# A nanobody against the Inhibitor I9 domain of a Coccidioides protease

The starting design was a 123-residue nanobody set against a strand and a neighbouring helix of its target, the Inhibitor I9 domain of subtilisin-like protease CPC735_005570 from Coccidioides posadasii. Nothing was measured; all structures and effects on binding were computed.

Target sequence: SYIVVMRDGLSTDAFNSHTTQISGFRNEDRNVKASLKKTFDLNGLKGYSGTFDEATIRQIANDPAVKYIEHDRI

Starting design: QVQLQESGGGLVQAGGSLRLSCTTSGRNLIFILNSWFRQAPGEEREFVGAIRWADDTTYYADSVKGRFTISRDNAKNTFYLQMNSLKTEDTAVYYCAAGLSSRDPRSGEYDYWGQGTQVTVSS

Modelled complex:
Amino acid sequence: SYIVVMRDGLSTDAFNSHTTQISGFRNEDRNVKASLKKTFDLNGLKGYSGTFDEATIRQIANDPAVKYIEHDRI
Amino acid sequence: QVQLQESGGGLVQAGGSLRLSCTTSGRNLIFILNSWFRQAPGEEREFVGAIRWADDTTYYADSVKGRFTISRDNAKNTFYLQMNSLKTEDTAVYYCAAGLSSRDPRSGEYDYWGQGTQVTVSS
């Protein structure tokens, strides 16, 4: 799974638009489901966690609204 | 926090080979781009090459194409620069760098940098 942290100063509307877009991607359509688990907004620090296939994570990483991605290993 | 550590530098004769390593530690961040730069005394820092996380696409400066190869071992959080057919012009301090998001690999706008390792190529 992954934790995605958004760029500082990103508006709530832009954050919601991003997460809606990620949730609606068909890149989970074959073998791996993109699954957004939860979002957070902590004093302006916006982000979310989820399970994403490699194609989806690459799209997320290329989005200029994303600050960084952290891999969560158990 | 996040740290990058180069190793493998040293003195080598022209025509020889060296392999540099860059190991990342600290947070479990995904580095979208991993790159090498170099700087000779009195020169500006110069792009050498980069590797992209998602698909291992590589980029090289024209001056090193065919001689240098970048690779990565994600299990060891390490990426490498294999330098073959070294020339005296390759003498420089080599720096590894890591970027968190998409950007021009050649730009030098990386989020984290190593401290550098000296490579000296003698004739």

Residues are numbered sequentially along each chain, without an antibody scheme.

The binder's first loop, CDR1, ran alongside the target strand. Its Asn28 and Ile30 formed backbone hydrogen bonds with target His71 and Ile69, respectively, and Ile30 also rested against target Tyr2. Binder Arg27 made a salt bridge with target Glu70 and a hydrogen bond with target Tyr68, while binder Leu29 lay against both. From CDR3, Leu100 also reached target Tyr68. On the helix, binder Ile32 met target Ala61, and Ala54 of CDR2 met target Arg58.

Each variant was compared with the working design, the best up to that point.

## CDR1 and its neighbours

Changing isoleucine 30 to serine together with tryptophan 53 to tyrosine probably impaired binding, according to the model. Binder Trp53, in CDR2, had only grazed target Ile57, whereas Ile30 had supplied hydrophobic contact that a small, polar serine would struggle to replace. The variant could not be placed reliably, and this comparison alone could not separate the two changes.

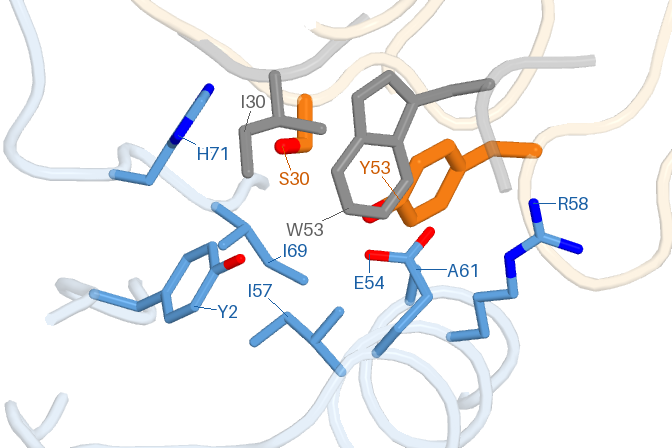
Isoleucine 30 to serine and tryptophan 53 to tyrosine near target Tyr2, Ile57 and Ile69, with old side chains gray, new ones orange and target residues blue. Each close-up shows one of several predicted models, with close polar atoms joined by dashes; the text counts only contacts that most of the models share.

Incorporating asparagine 28 to aspartate and leucine 29 to histidine was predicted to reduce affinity. No dependable pose emerged. Aspartate may have been repelled by target Glu70, or histidine may have fitted less well than leucine against target Tyr68 and Glu70.

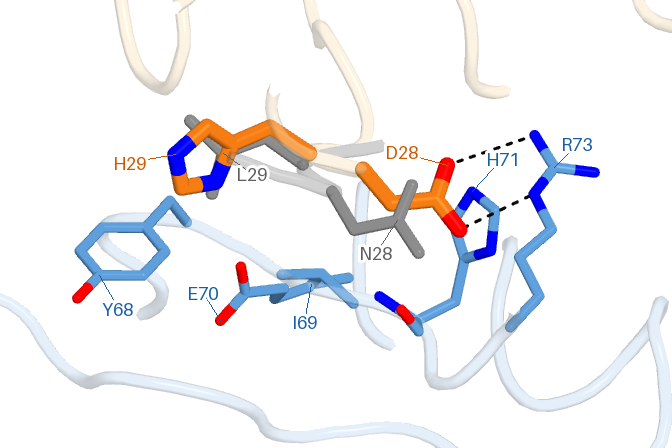
Asparagine 28 to aspartate and leucine 29 to histidine beside target Tyr68, Glu70 and His71.

## CDR2 and the target helix

Aspartate 55 to glutamine was neutral for predicted binding and was not kept. The aspartate had only brushed target Arg58, so its negative charge apparently contributed little, although the variant's placement was uncertain.

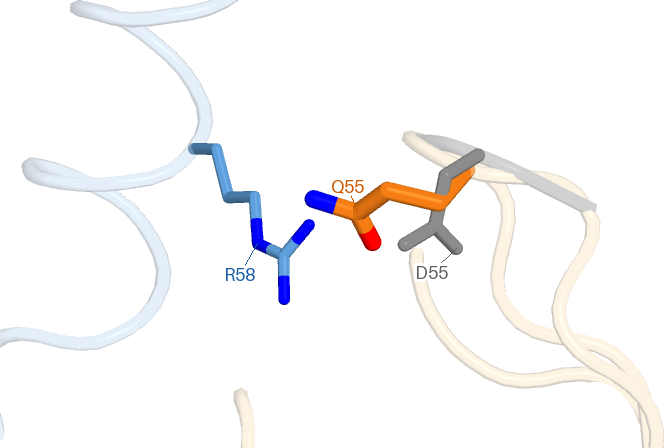
Aspartate 55 to glutamine near target Arg58, with the variant overlaid on the earlier pose.

With aspartate 55 to tyrosine, modelled engagement with the target likely faded. An aromatic ring may have been awkward to accommodate near target Arg58, but there was no trustworthy structure to confirm this.

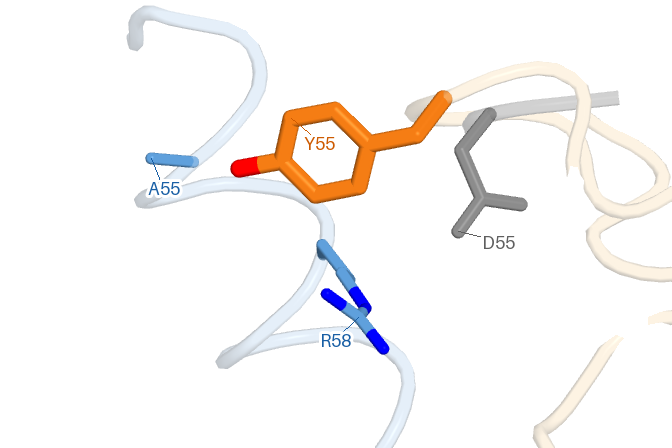
Aspartate 55 to tyrosine near target Ala55 and Arg58.

Aspartate 55 to leucine probably impaired binding in the model as well, and again left the pose unresolved. Taken together, the substitutions suggested that this peripheral position could lose its charge but preferred a polar side chain to a more hydrophobic one.

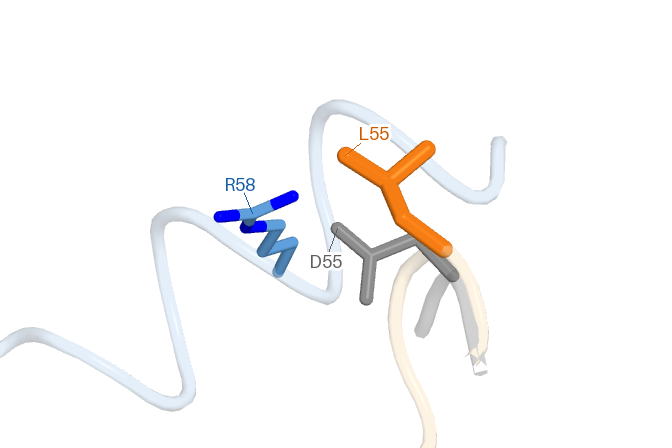
Aspartate 55 to leucine near target Arg58, with the variant overlaid on the earlier pose.

Incorporating tryptophan 53 to tyrosine alone was predicted to boost affinity. Where tryptophan had scarcely reached target Ile57, tyrosine settled against Ile57, Arg58 and Ala61 and made a backbone hydrogen bond to Arg58. Binder Ala54 moved its contact from target Arg58 to Asn62. The smaller ring presumably let the loop sit closer to the helix. This variant became the working design, and it pointed to serine 30 as the liability in the earlier pair.

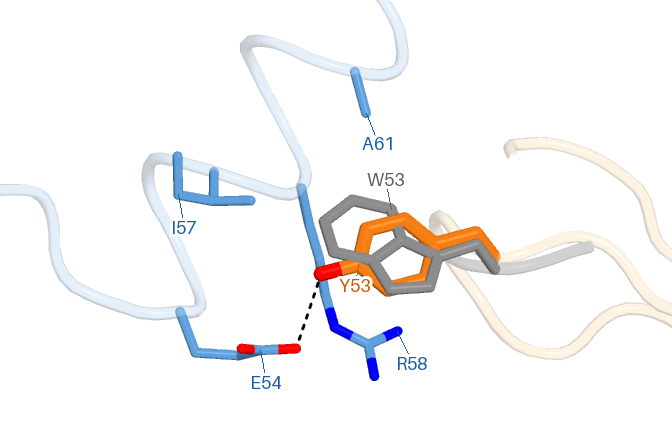
Tryptophan 53 to tyrosine beside target Ile57, Arg58 and Ala61, with the old binder overlaid on the new pose.

Phenylalanine 31 to leucine, combined with tyrosine 53 to tryptophan, was unfavorable for computed binding. Binder Phe31 had made no lasting target contact, and the variant had no reliable pose. Giving up the tyrosine's fit on the helix could have explained the decline, leaving the leucine's effect unknown.

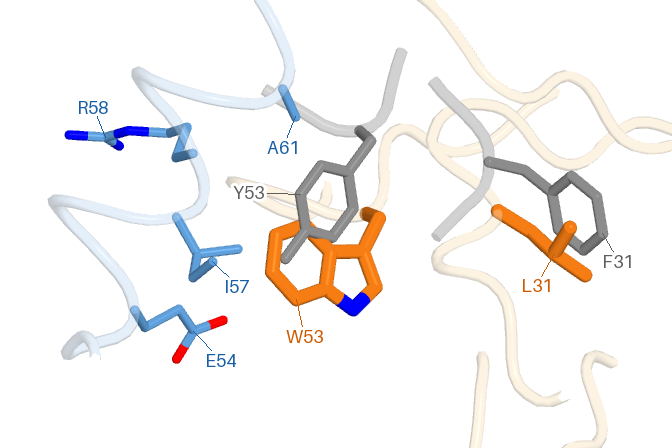
Phenylalanine 31 to leucine and tyrosine 53 to tryptophan, with target Ile57, Arg58 and Ala61.

## The target strand and the loop before it

With isoleucine 30 to asparagine, predicted engagement fell sharply. Isoleucine had leaned on target Tyr2 while its backbone paired with target Ile69; with asparagine, the binder could no longer be positioned with confidence. A polar amide is costly to shield from water unless it finds hydrogen-bond partners, which may explain why it suited this hydrophobic spot so poorly.

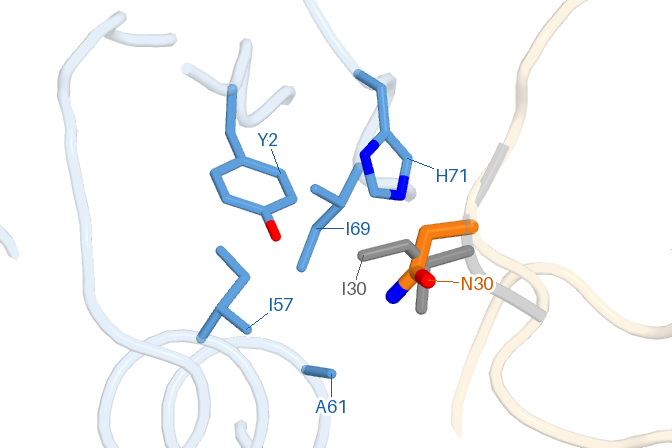
Isoleucine 30 to asparagine among target Tyr2, Ile57 and Ile69.

Arginine 103 to isoleucine, in CDR3, probably weakened binding in the model. The long arginine had lightly touched target Ala61, Asn62, Asp63, Pro64 and Val66, whereas isoleucine kept no consistent contact. Those glancing contacts, or a positive charge near target Asp63, may have been worth more than they appeared.

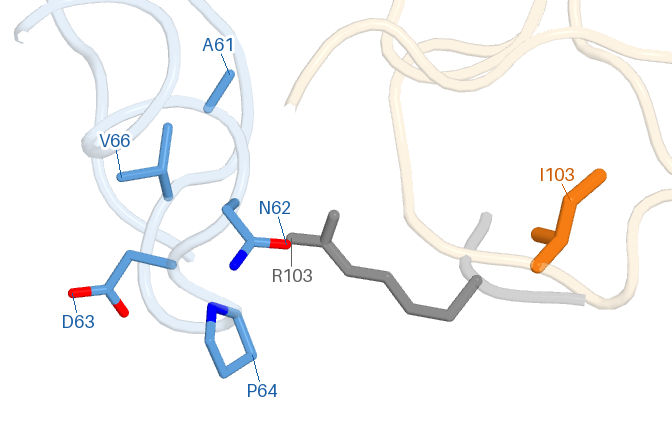
Arginine 103 to isoleucine near target Asn62, Asp63, Pro64 and Val66.

Incorporating asparagine 28 to histidine with tyrosine 53 to tryptophan was expected to reduce affinity greatly. The pair altered both the residue against target His71 and the ring against the helix, and no clear pose resulted. Tryptophan had already ranked below tyrosine, but the contacts did not explain the size of this drop.

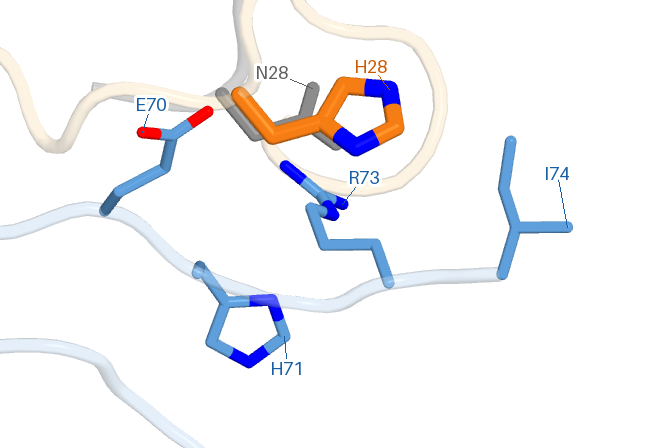
Asparagine 28 to histidine near target Glu70, His71 and Arg73.

Asparagine 28 to glycine was neutral for modelled binding. Glycine gave up the side-chain contact with target His71 but preserved the backbone hydrogen bond, suggesting that the main chain did the useful work here. The working design kept asparagine.

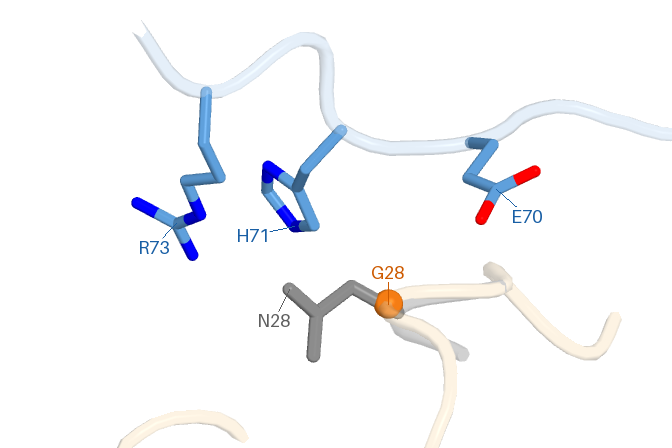
Asparagine 28 to glycine near target Glu70, His71 and Arg73.

The isoleucine 30 to leucine variant's computed engagement likely faded. Leucine retained the backbone bond to target Ile69 and lay against that residue, but lost target Tyr2, while binder Tyr53 lost its contact with target Ile57. Since these isomers differ in where they branch, shape appeared to matter in addition to hydrophobicity.

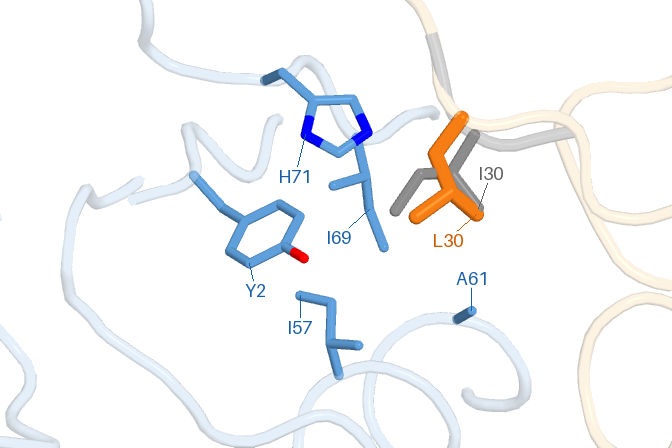
Isoleucine 30 to leucine among target Tyr2, Ile57 and Ile69.

Asparagine 28 to lysine probably made no difference to predicted binding and was not carried forward. As with glycine, the backbone bond to target His71 survived while the side-chain packing disappeared. Tolerance of such different residues strengthened the case for a main-chain role.

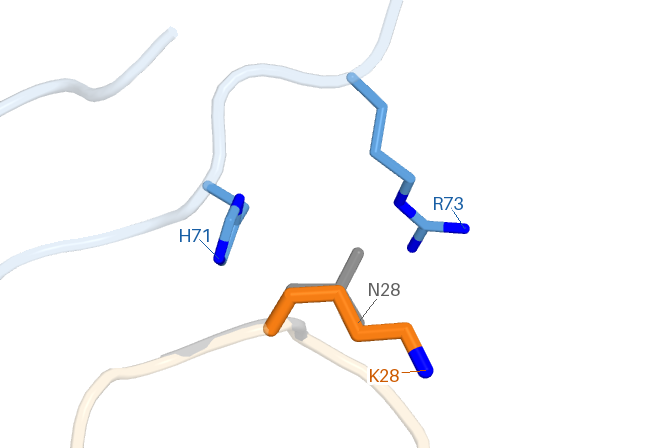
Asparagine 28 to lysine near target His71 and Arg73.

## The helix face around target Arg58

Incorporating tyrosine 53 to glycine was predicted to lower affinity. The backbone hydrogen bond to target Arg58 remained, but the ring's contacts with Ile57, Arg58 and Ala61 vanished. Binder Ile32 gained a contact with target Asn62, evidently too little to compensate. The comparison suggested that the ring itself contributed.

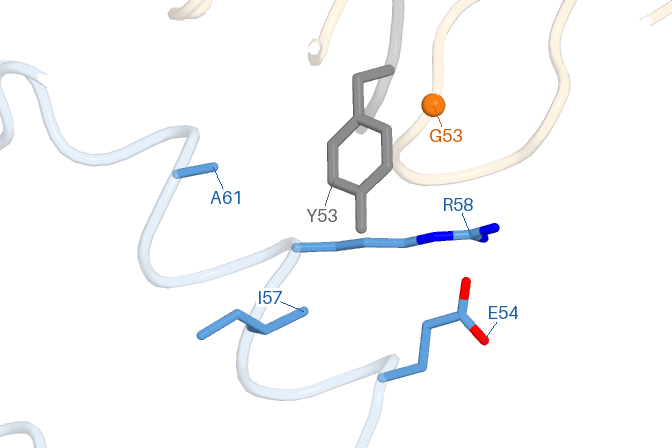
Tyrosine 53 to glycine beside target Ile57, Arg58 and Ala61.

Tyrosine 53 to aspartate was strongly unfavorable for modelled binding. Although target Arg58 offered an opposite charge, no convincing pose formed. Aspartate may have fared worse than glycine because, besides removing the ring, it brought a carboxylate toward the target's nonpolar Ile57 and Ala61 and acidic Glu54.

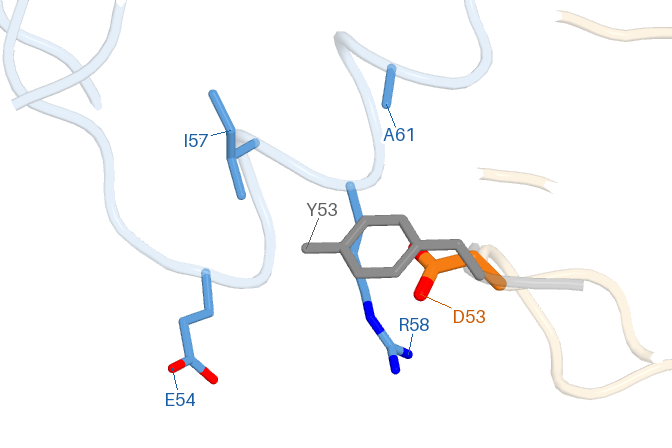
Tyrosine 53 to aspartate beside target Glu54, Ile57, Arg58 and Ala61.

## CDR3 and the region around target Asn62

With leucine 100 to glycine and serine 102 to tyrosine, engagement likely intensified in the model. Binder position 100 lost its contact with target Tyr68, while Tyr102 lay against target Pro64, where serine had had no stable partner. The pose shifted: binder Phe31 now met target Tyr68, binder Ile32 reached target Asn62, and binder Ile30 left target Tyr2. Aromatic rings often stack well on proline, and glycine may have freed the loop to rearrange, but neither change was tested alone. Both entered the working design.

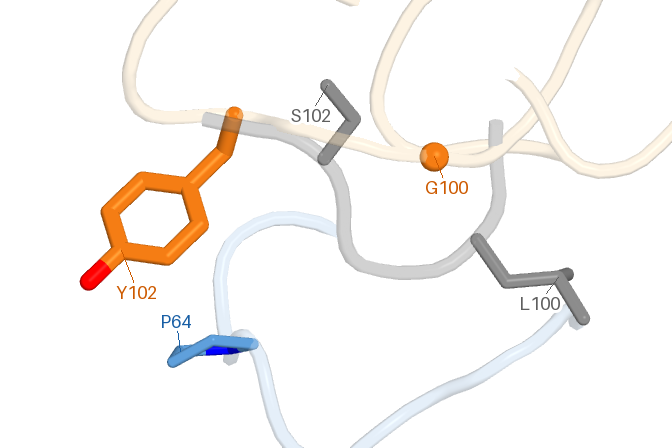
Leucine 100 to glycine and serine 102 to tyrosine with target Pro64, the old binder overlaid on the new pose.

Isoleucine 32 to arginine, in CDR1, probably improved binding as computed. Arginine preserved the contacts with target Ala61 and Asn62 and added a hydrogen bond to the Asn62 backbone. Its hydrocarbon stem could plausibly stand in for isoleucine, while its charged tip suited the end of a helix, where backbone carbonyls often lie exposed. The working design took on Arg32.

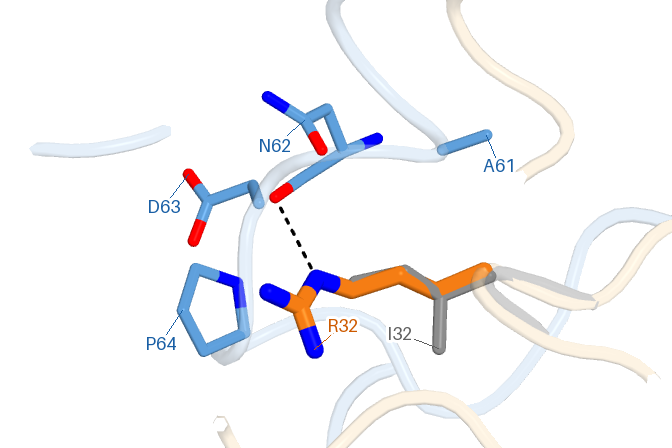
Isoleucine 32 to arginine near target Ala61, Asn62, Asp63 and Pro64.

## The flanks of the interface

Incorporating asparagine 28 to histidine alone was not expected to alter affinity. Histidine kept the backbone bond and packing with target His71, losing only an additional hydrogen bond that asparagine made in this pose. It was not adopted. Its tolerance suggested that the earlier large drop had depended on the accompanying tryptophan, although the rest of the binder had also changed since then.

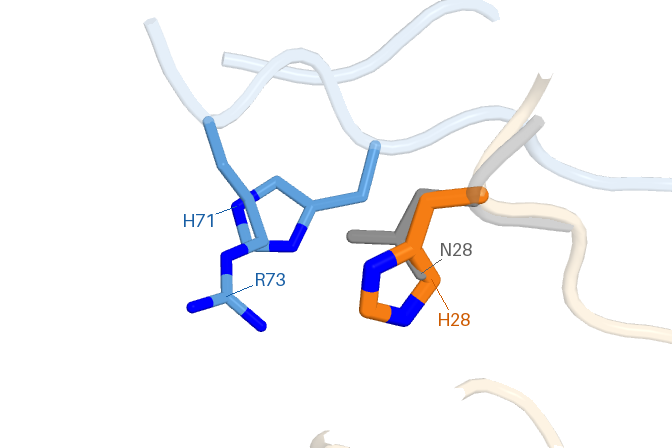
Asparagine 28 to histidine near target His71 and Arg73.

Arginine 27 to lysine together with alanine 54 to isoleucine was unfavorable for predicted binding. Arginine's salt bridge with target Glu70 dwindled to a faint contact with lysine. Binder Ile54 kept the backbone bond to target Arg58 and the contact with Asn62, and added packing against Arg58. The lost salt bridge seemed the likelier cause, but crowding by isoleucine could not be excluded. The working design stayed as it was.

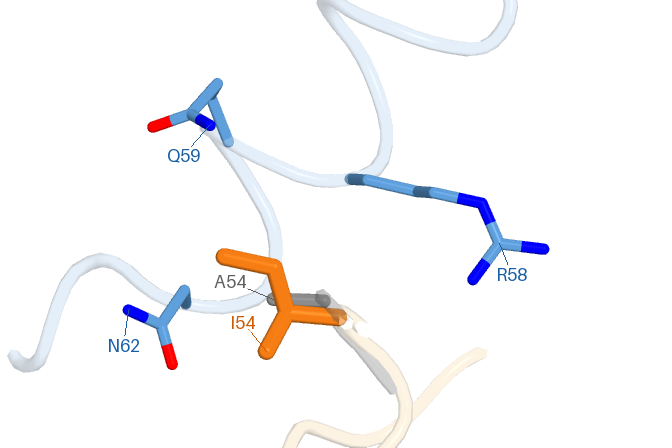
Alanine 54 to isoleucine near target Arg58, Gln59 and Asn62.

## The whole interface

The best design combined tryptophan 53 to tyrosine, leucine 100 to glycine, serine 102 to tyrosine and isoleucine 32 to arginine. Its predicted binding ranked far above that of the start, and its interface was modelled with moderate confidence.

Final design: QVQLQESGGGLVQAGGSLRLSCTTSGRNLIFRLNSWFRQAPGEEREFVGAIRYADDTTYYADSVKGRFTISRDNAKNTFYLQMNSLKTEDTAVYYCAAGGSYRDPRSGEYDYWGQGTQVTVSS

CDR1 still followed the strand, and CDR2 held the helix. Binder Val2, Ser101 and Tyr112 touched target Tyr68, Arg7 and Lys67, respectively. Binder Arg72, in the framework, lay near target Arg58, a possible repulsion that no variant examined. The contacts of binder Tyr102 with target Pro64 and binder Tyr53 with target Ile57 were not evident in this structure, so they deserved less weight.

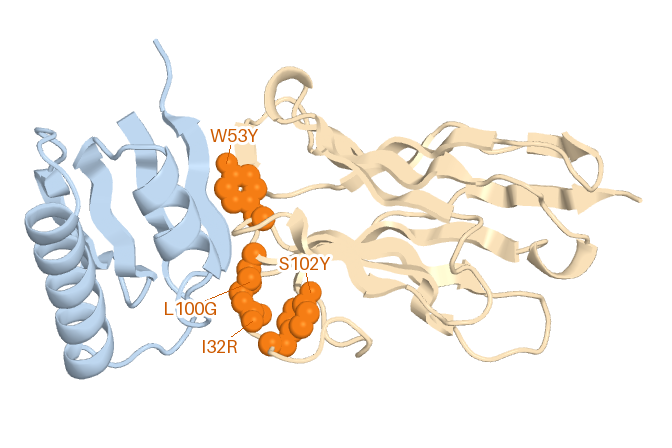
The final complex, with the target pale blue, the binder pale orange and side chains differing from the start as orange spheres.

Overall, the predictions favored a binder that gripped both strand and helix. Along the strand, they favored backbone pairing from binder positions 28 and 30 to target His71 and Ile69. Position 28 accepted glycine, lysine or histidine as single changes, whereas position 30 preferred isoleucine even to leucine. Arg27 and Leu29 near target Glu70 appeared worth keeping, though each was changed only in a pair.

On the helix, the predictions favored tyrosine at binder position 53, arginine at 32 to combine packing with a hydrogen bond, and a polar residue at 55. In CDR3, they favored Gly100 and Tyr102 together, with Arg103 retained. They argued against tryptophan or glycine at 53 and leucine or tyrosine at 55, and most strongly against burying polar groups where nonpolar surfaces met, as with asparagine at 30 or aspartate at 53.